# Antibody recognition of a Vibrio DUF3024 protein

The antibody Fv in this study covered a mixed surface on a DUF3024 domain-containing protein from Vibrio: strands bearing acidic and hydrophobic side chains, an adjoining helical region, and a loop presenting methionine, histidine and cysteine. All structures and binding effects described here were computed, not measured.

Target sequence: MISELEWRRITKRAEELCHYRNESVPVAQGKACFDFGETHVVFSKAVFSVDSMHCSHMYDVAKLIFYKDKREWRLFVRRLSTNNEQPEWKPHTSTPRSQDPIQLIELIEKDKEECIWV

Starting Fv: VH: QVQLQQSGPRLVRPSQTLSLTCAISGDSISRGINALSWIRQSPSRGLEWLGRTFAFIPGLDDYAVSVKSRITVNPDTSRNQFTLQLNSVTPEDTALYYCARTRMRRDLQLDSFPYWGQGTLVTVSS VL: QSALTQPASVSGSPGQSITISCTGTSSEVRDPNYASWYQQHPDKAPKVLLYEVSKRPSGVSSRFSGSKSGNTASLTISGLQAEDQADYHCSSVTGSGELVFGGGTKLTVL

Folding the sequences together gives this model.
């Protein structure tokens, strides 16, 4: 079970990621946001409509899932299906898991391979 | 259960600054996209949207032309609340003030208000 | 002067249907698809009934329906009940992106 204190650490780091990214990224390229449930955190791009007053789309780009039986976090990224099916969640190639979710959020922020926020 | 709870003074003197706070319980304003608005109501003007801010999305704040030079709406994510600051008030600013929240998930528009505070009647007089 | 015009009052008897209109200026015509409707009982905050002209939030009765024609949005309340007696407000977005409300309509159920 994830404690309230640990959740506050996770959400604060996610807030920092979104804040820093949104300071530099134009509205037309989509703004970063996140959401979470009992065992997961999802990062998304919010695309605002032509009048810039409405969020017309949200595209999920990455998620962290906590696996209770393994006591670890796993990082998934969203990939376009080659068969034009539902978008697919796939493990991150170089860092698919960690005991420390903050490390995974830092990886999402840096996006060195430019495969998450594209 | 999401609730918006307002606080602030009920009497303000002309030329002073009106400051109100809206605290949100039952959900975090840091999650997703939250448009955080202030709306006021008076017999002479009816309902008036005053302005809006977003938590962690700079550059999208917007304010009604009639108050744009005097108004600021600020999020405070550490306390899960947001504030209204309206400078240089006059008796024409006497109204019932509401905070309102729109949490965007998908398909919701920013120009509808499913969540409202209880209202604060503010009188501007000497 | 409001950019949205509503009748000041309407009345009806229990079981009847009534319609409240909300008519915009030319700046409103660009996007009447953002029309929203609110019900407000005395001493209460407004409650959203409809958004995007005709979409109903969960928990709002199907007796409330919305439509548009040109730059006029309409709220229809069917099967009037005593508790429908309230003020009704429309809102929309101007061409500049500013949110505006109509002047409000007092519904009396006789």
């Amino acid at each position: 079970m994830i404690s309230e204190l640990e959740w506050r650490r996770i959400t604060k780091r996610a807030e920092e990621l979104c804040h820093y990214r949104n300071e530099s990224v134009p509205v037309a390229q989509g703004k970063a946001c996140f959401d979470f449930g009992e065992t997961h955190v999802v990062f998304s791009k919010a695309v605002f409509s032509v009048d810039s007053m409405h969020c017309s789309h949200m595209y999920d780009v990455a998620k962290l899932i906590f696996y209770k039986d393994k006591r670890e976090w796993r990082l998934f990224v969203r990939r376009l299906s080659t068969n034009n099916e539902q978008p697919e969640w796939k493990p991150h190639t170089s860092t698919p898991r960690s005991q420390d979710p903050i490390q995974l959020i830092e990886l999402i922020e840096k996006d060195k391979e430019e495969c998450i926020w594209v | 259960q999401v609730q918006l709870q307002q606080s602030g003074p009920r009497l303000v003197r002309p030329s002073q600054t009106l400051s109100l706070t809206c605290a949100i319980s039952g959900d975090s304003i840091s999650r997703g996209i939250n448009a955080l608005s202030w709306i006021r109501q008076s017999p002479s003007r009816g309902l008036e949207w005053l302005g809006r801010t977003f938590a962690f999305i700079p550059g999208l704040d917007d304010y009604a032309v009639s108050v744009k030079s005097r108004i600021t709406v600020n999020p405070d994510t550490s306390r899960n609340q947001f504030t209204l600051q309206l400078n240089s008030v006059t008796p024409e600013d006497t109204a019932l003030y509401y905070c309102a929240r729109t949490r965007m998930r998908r398909d919701l528009q920013l120009d509808s208000f499913p969540y409202w505070g209880q209202g604060t009647l503010v009188t501007v007089s000497s | 002067q409001s950019a949205l015009t509503q009748p000041a009052s309407v009345s009806g008897s229990p079981g009847q249907s009534i319609t409240i209109s909300c008519t915009g200026t030319s700046s409103e015509v660009r996007d009447p698809n953002y029309a929203s409707w609110y019900q407000q009982h005395p001493d209460k905050a407004p409650k959203v009934l409809l958004y995007e002209v005709s979409k109903r939030p969960s928990g709002v009765s199907s007796r409330f329906s919305g439509s548009k024609s040109g730059n006029t949005a309409s709220l229809t309340i069917s099967g009037l009940q005593a508790e429908d007696q309230a003020d009704y407000h429309c809102s929309s977005v101007t061409g500049s992106g500013e949110l505006v409300f109509g002047g409000g309509t007092k519904l009396t159920v006789l």

Residues are numbered sequentially along each chain, not by an antibody scheme. Initially, heavy-chain CDR-H1 lay against the target strand around Phe34, CDR-H2 reached the helical region, and CDR-H3 met target Asp35, Asp60 and the loop around His54.

## Heavy-chain L110Y

Heavy-chain Leu110, in CDR-H3, rested against target Met53 and His54. Replacing it with tyrosine was predicted to leave binding about the same, and the mutation was not kept. Tyr110 still touched Met53 but lost His54, suggesting that another large side chain could serve here.

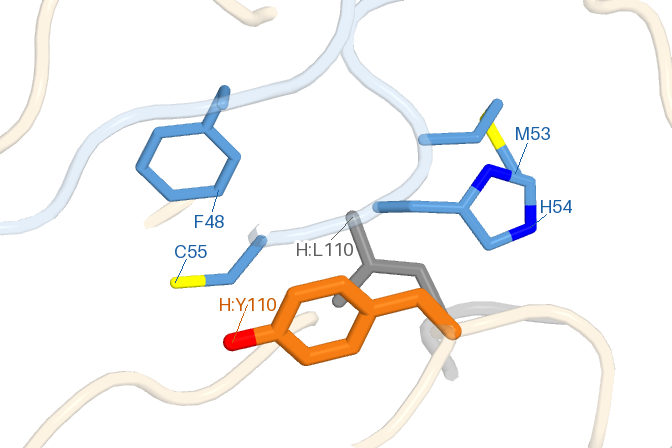
Heavy-chain L110Y near target Met53 and His54, with the old side chain gray, the new one orange and target residues blue. Only one of the repeated predictions is pictured each time, with dashes for its possible hydrogen bonds; the text counts only contacts that most of the models share.

## Heavy-chain L110S

This candidate exchanged the same leucine, beside target Met53 and His54, for serine. The modelled interaction became much weaker, with no reliable binding pose, so leucine stayed. Since tyrosine had been tolerated, the position probably needed more nonpolar bulk than serine offered.

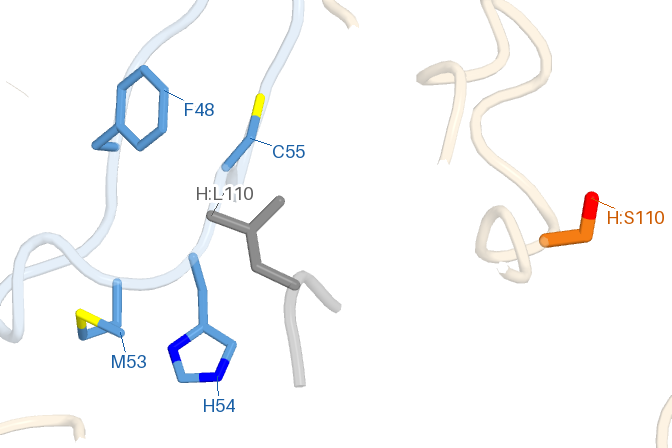
Heavy-chain L110S, overlaid on the earlier pose, with target Phe48, Met53, His54 and Cys55.

## Heavy-chain R106P

Heavy-chain Arg106, in CDR-H3, formed a salt bridge with target Asp60 and both touched Met58 and hydrogen-bonded to its backbone. Proline was predicted to be harmless but no improvement, and was not adopted. It kept only the Met58 packing. New backbone hydrogen bonds from heavy-chain Asp107 and Leu110 to target Cys55 and Met53, respectively, may have compensated.

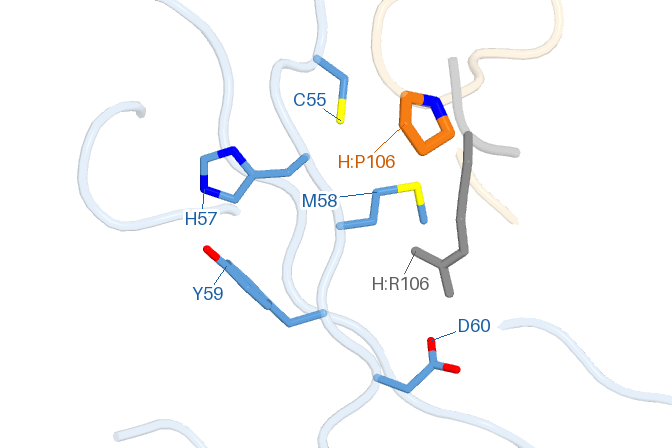
Heavy-chain R106P with target Cys55, Met58 and Asp60.

## Heavy-chain G32A/R52E/R103Q/Q109R

Heavy-chain Gly32 shared a backbone hydrogen bond with target Phe34, while heavy-chain Arg52, Arg103 and Gln109 met target Met53, Asp35 and His54, respectively. Mutating all four was expected to reduce affinity sharply, and the candidate was dropped. No dependable pose emerged. Removing the Arg103 salt bridge or crowding the backbone at Gly32 could have been responsible, but neither was tested alone.

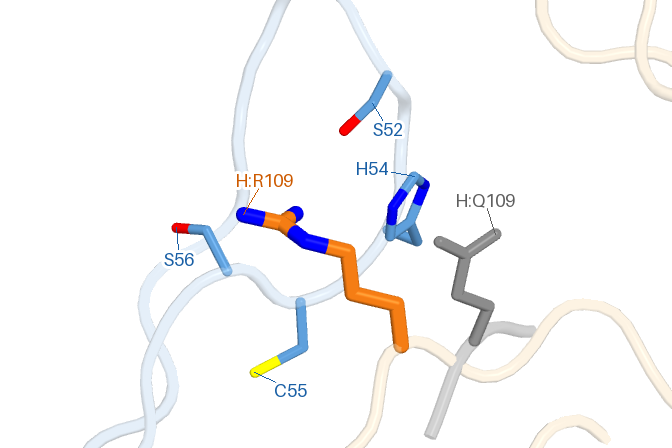
Heavy-chain Q109R with target Ser52, His54, Cys55 and Ser56.

## Heavy-chain Q109H

Heavy-chain Gln109, in CDR-H3, leaned on target His54. With histidine there, predicted binding hardly changed, and glutamine was retained. The ring preserved the His54 contact, while heavy-chain Leu110 gained a backbone hydrogen bond to target Met53. Either polar side chain seemed adequate.

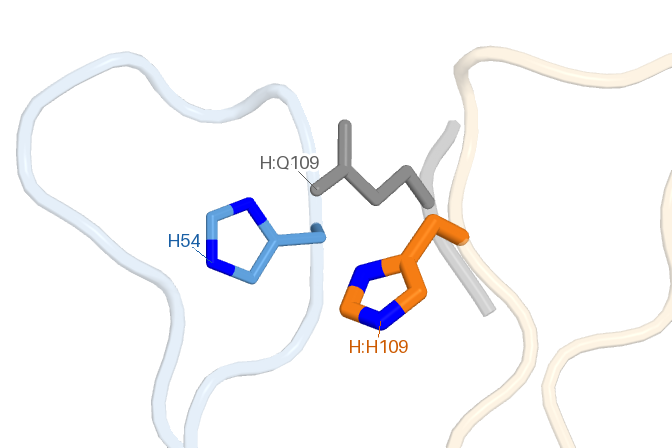
Heavy-chain Q109H beside target His54.

## Heavy-chain I57G

Heavy-chain Ile57, in CDR-H2, lay against target Lys31. Glycine was predicted to strengthen binding, and this became the best design so far. Gly57 made no lasting contact itself, but neighboring heavy-chain Phe56 left target Glu15 for Lys31 and Phe48. Glycine's flexibility may have let the loop settle more favorably, despite some lost packing elsewhere.

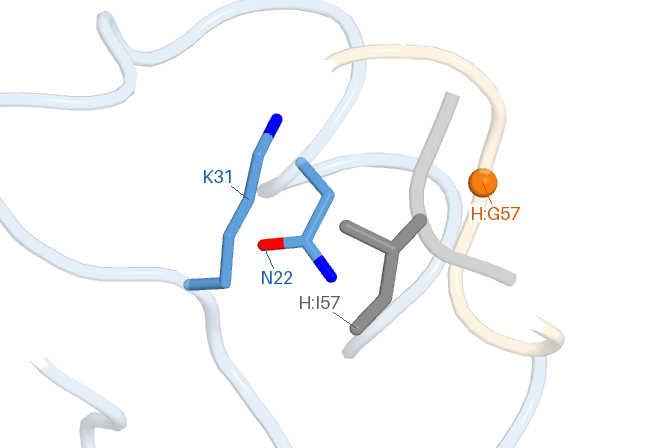
Heavy-chain I57G with target Asn22 and Lys31.

## Light-chain G95S

Light-chain Gly95, in CDR-L3, had no persistent target contact. Serine left the modelled interaction essentially unchanged and was not carried forward. It also stayed clear of the target. A salt bridge appeared between light-chain Arg30 and target Asp51, without evident net benefit.

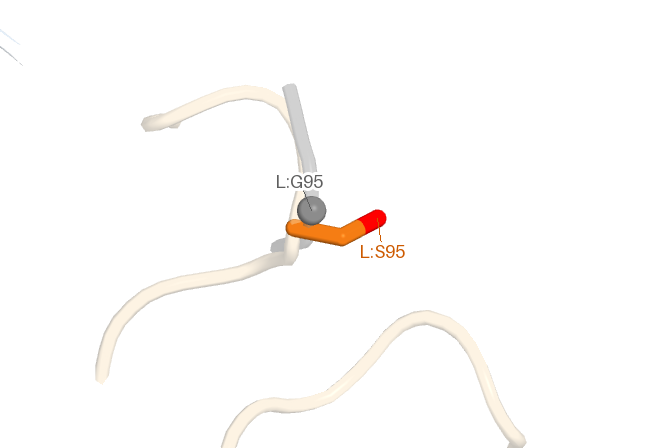
Light-chain G95S, with no target residue near enough to draw.

## Heavy-chain S30R/R52K and light-chain Y34L/G97I

Heavy-chain Ser30 hydrogen-bonded to target Glu15 and touched Phe34, and light-chain Tyr34 contacted target His54. Heavy-chain Arg52 and light-chain Gly97 only grazed target Met53. Together, the mutations were predicted to diminish binding and were discarded.

Heavy-chain Lys52 and light-chain Ile97 added packing around target Met53. However, heavy-chain Arg30 touched Glu15 without the hydrogen bond, and light-chain Leu34 lost His54. Those losses may have outweighed the gains.

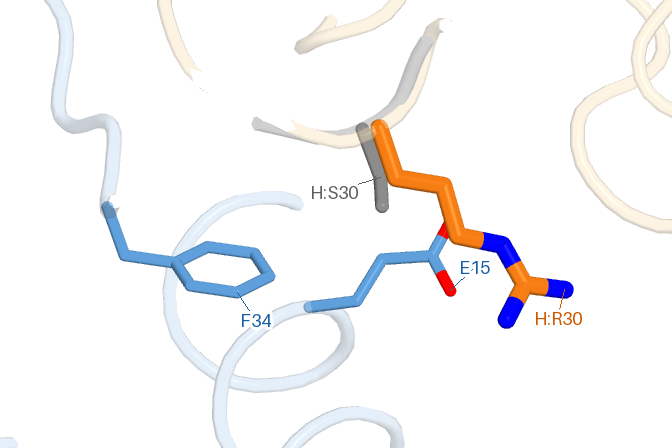
Heavy-chain S30R with target Glu15 and Phe34.

## Heavy-chain R31F/F56M/D111S and light-chain G97S

Heavy-chain Arg31 formed a salt bridge with target Asp35 and a hydrogen bond to the Phe36 backbone. Heavy-chain Phe56 met target Asn22, Lys31 and Phe48, whereas heavy-chain Asp111 and light-chain Gly97 made little or no contact. The modelled interaction got weaker, and the candidate was set aside.

Met56 preserved its predecessor's contacts and both serines reached the target loop. Phe31 lay against target Thr11, Phe34 and Phe36 but could not reproduce arginine's polar bonds, a plausible though unisolated cause.

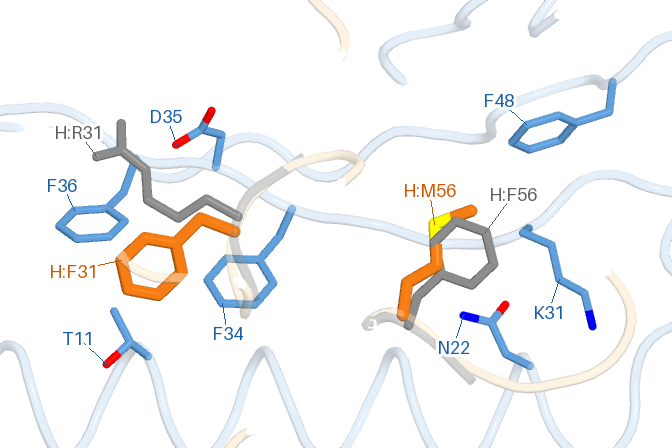
Heavy-chain F56M and R31F with target Asn22, Lys31, Asp35, Phe36 and Phe48.

## Heavy-chain R31V/L60F/Q109T and light-chain G97V

Besides heavy-chain Arg31, the partner of target Asp35, this candidate altered heavy-chain Leu60, on target Val27 and Phe48, heavy-chain Gln109, on target His54, and light-chain Gly97, near target Met53. The combination was predicted to be harmful and was not kept.

Phe60 and Val97 broadened their contacts and Thr109 held His54, but Val31 made neither of arginine's polar bonds. Heavy-chain Phe56 also lost its hydrogen bond to target Asn22. Again, added packing seemed a poor substitute for polar pairing.

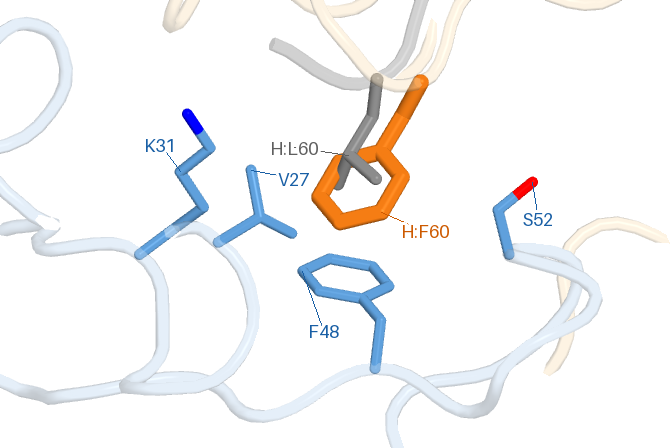
Heavy-chain L60F with target Val27, Lys31, Phe48 and Ser52.

## Light-chain R30G

Light-chain Arg30, in CDR-L1, had no stable target partner in the best design so far. Glycine was expected to leave affinity much as it was, and was not adopted. It made no contact either, consistent with a peripheral position.

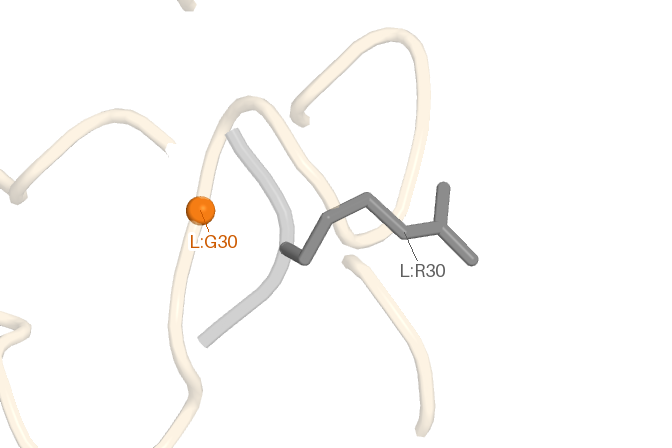
Light-chain R30G, with the old binder overlaid on the new pose and no target residue near enough to draw.

## Heavy-chain D111L

Heavy-chain Asp111, in CDR-H3, did not consistently touch the target. Leucine was predicted to be neutral, so aspartate remained. Leu111 reached target Met53, but this hydrophobic contact apparently added little.

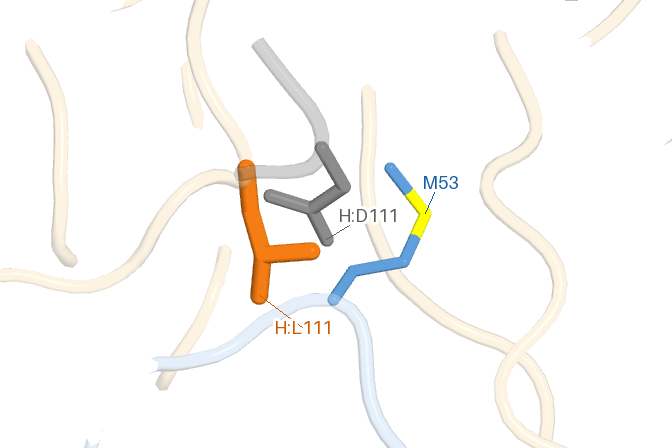
Heavy-chain D111L beside target Met53.

## Heavy-chain S30T/A55V/M104F/D111G

Heavy-chain Ser30 engaged target Glu15 and Phe34, and heavy-chain Met104 touched target Cys55; heavy-chain Ala55 and Asp111 had no regular partners. The set was predicted to weaken binding greatly and was rejected. The antibody could not be placed reliably, so contacts offered no explanation.

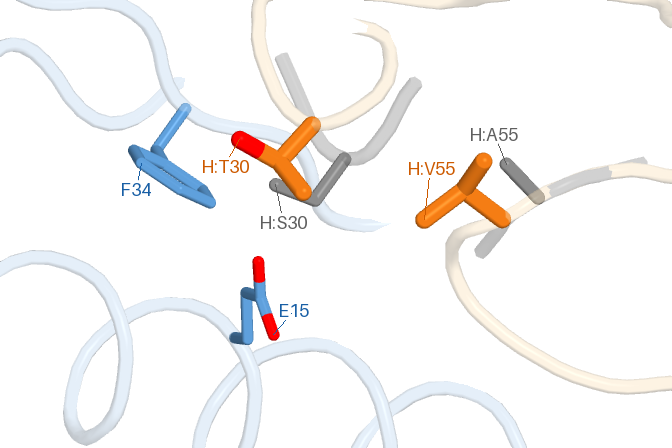
Heavy-chain S30T and A55V with target Glu15 and Phe34.

## Heavy-chain M104Y

Here heavy-chain Met104, the CDR-H3 residue on target Cys55, was changed alone. Tyrosine was predicted to boost binding greatly, giving a new best design so far. Tyr104 spanned target Cys55 and Met58. Heavy-chain Ile33 and Trp49 gained packing on target Cys33 and Met53, respectively, and heavy-chain Arg52 hydrogen-bonded to the backbone of target Ser52.

The broad ring may have seated the surrounding interface better. Phenylalanine had appeared here only alongside other mutations, so the importance of tyrosine's hydroxyl remained unresolved.

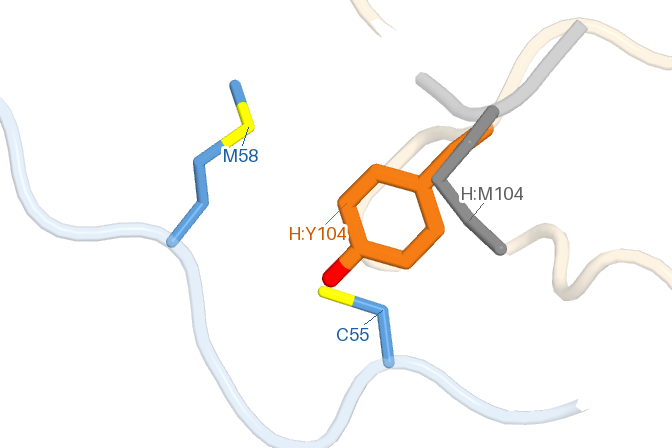
Heavy-chain M104Y with target Cys55 and Met58.

## Heavy-chain I33V/F56L/T102K/L108G

Heavy-chain Ile33 sat among target Cys33, Ala46, Phe48 and Met58. Heavy-chain Phe56 touched target Lys31 and hydrogen-bonded through its backbone to Asn22, while heavy-chain Thr102 and Leu108 lacked lasting contacts. The combination was expected to enhance affinity and was kept.

The pose shifted. Val33 met target Cys33, Cys55 and Met58, Leu56 met Lys31 and Phe48, Gly108 brushed Cys55 through His57, and Lys102 had no steady partner. Heavy-chain Tyr104 gained packing and a hydrogen bond with target His54, while heavy-chain Ser30 and Arg52 lost their hydrogen bonds. The smaller side chains may have allowed a better fit, though no single mutation could be credited.

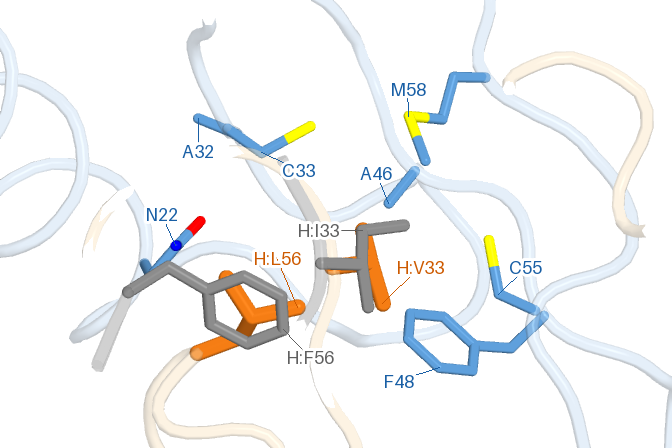
Heavy-chain I33V and F56L with target Asn22, Cys33, Phe48, Cys55 and Met58.

## The design and its binding surface

The best design overall carried heavy-chain I33V/F56L/I57G/T102K/M104Y/L108G and was predicted to bind far more strongly than the starting Fv.

Final Fv: VH: QVQLQQSGPRLVRPSQTLSLTCAISGDSISRGVNALSWIRQSPSRGLEWLGRTFALGPGLDDYAVSVKSRITVNPDTSRNQFTLQLNSVTPEDTALYYCARKRYRRDGQLDSFPYWGQGTLVTVSS VL: QSALTQPASVSGSPGQSITISCTGTSSEVRDPNYASWYQQHPDKAPKVLLYEVSKRPSGVSSRFSGSKSGNTASLTISGLQAEDQADYHCSSVTGSGELVFGGGTKLTVL

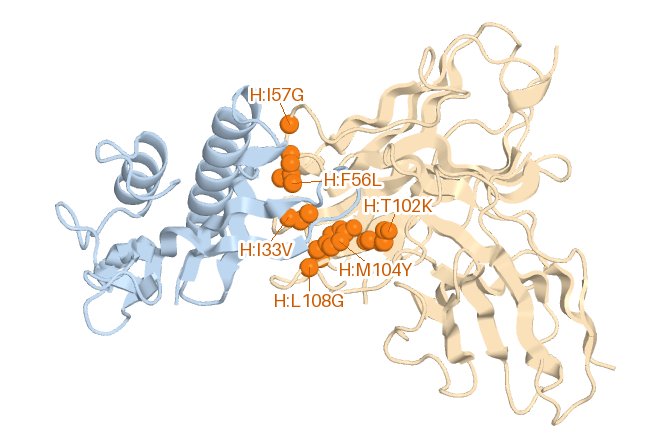
The final complex, with the target pale blue, the binder pale orange and side chains that differ from the start as orange spheres.

The predictions favored polar pairing along the target's strands. Heavy-chain Arg31 and Arg103 paired with target Asp35, and heavy-chain Gly32 bonded to the backbone of target Phe34. Every candidate that changed these residues lost predicted affinity, although always with other mutations present. Heavy-chain Arg106 paired with target Asp60 but appeared replaceable.

The clearest single preferences were heavy-chain tyrosine at 104, against the target's His54–Cys55 loop, and glycine at 57. Aliphatic side chains at heavy-chain 33, 56 and 60 suited the surface around target Cys33, Lys31 and Phe48. In the starting design, heavy-chain 110 accepted leucine or tyrosine, but small, polar serine was strongly disfavored. The predictions also argued against giving up established salt bridges and hydrogen bonds merely to gain packing.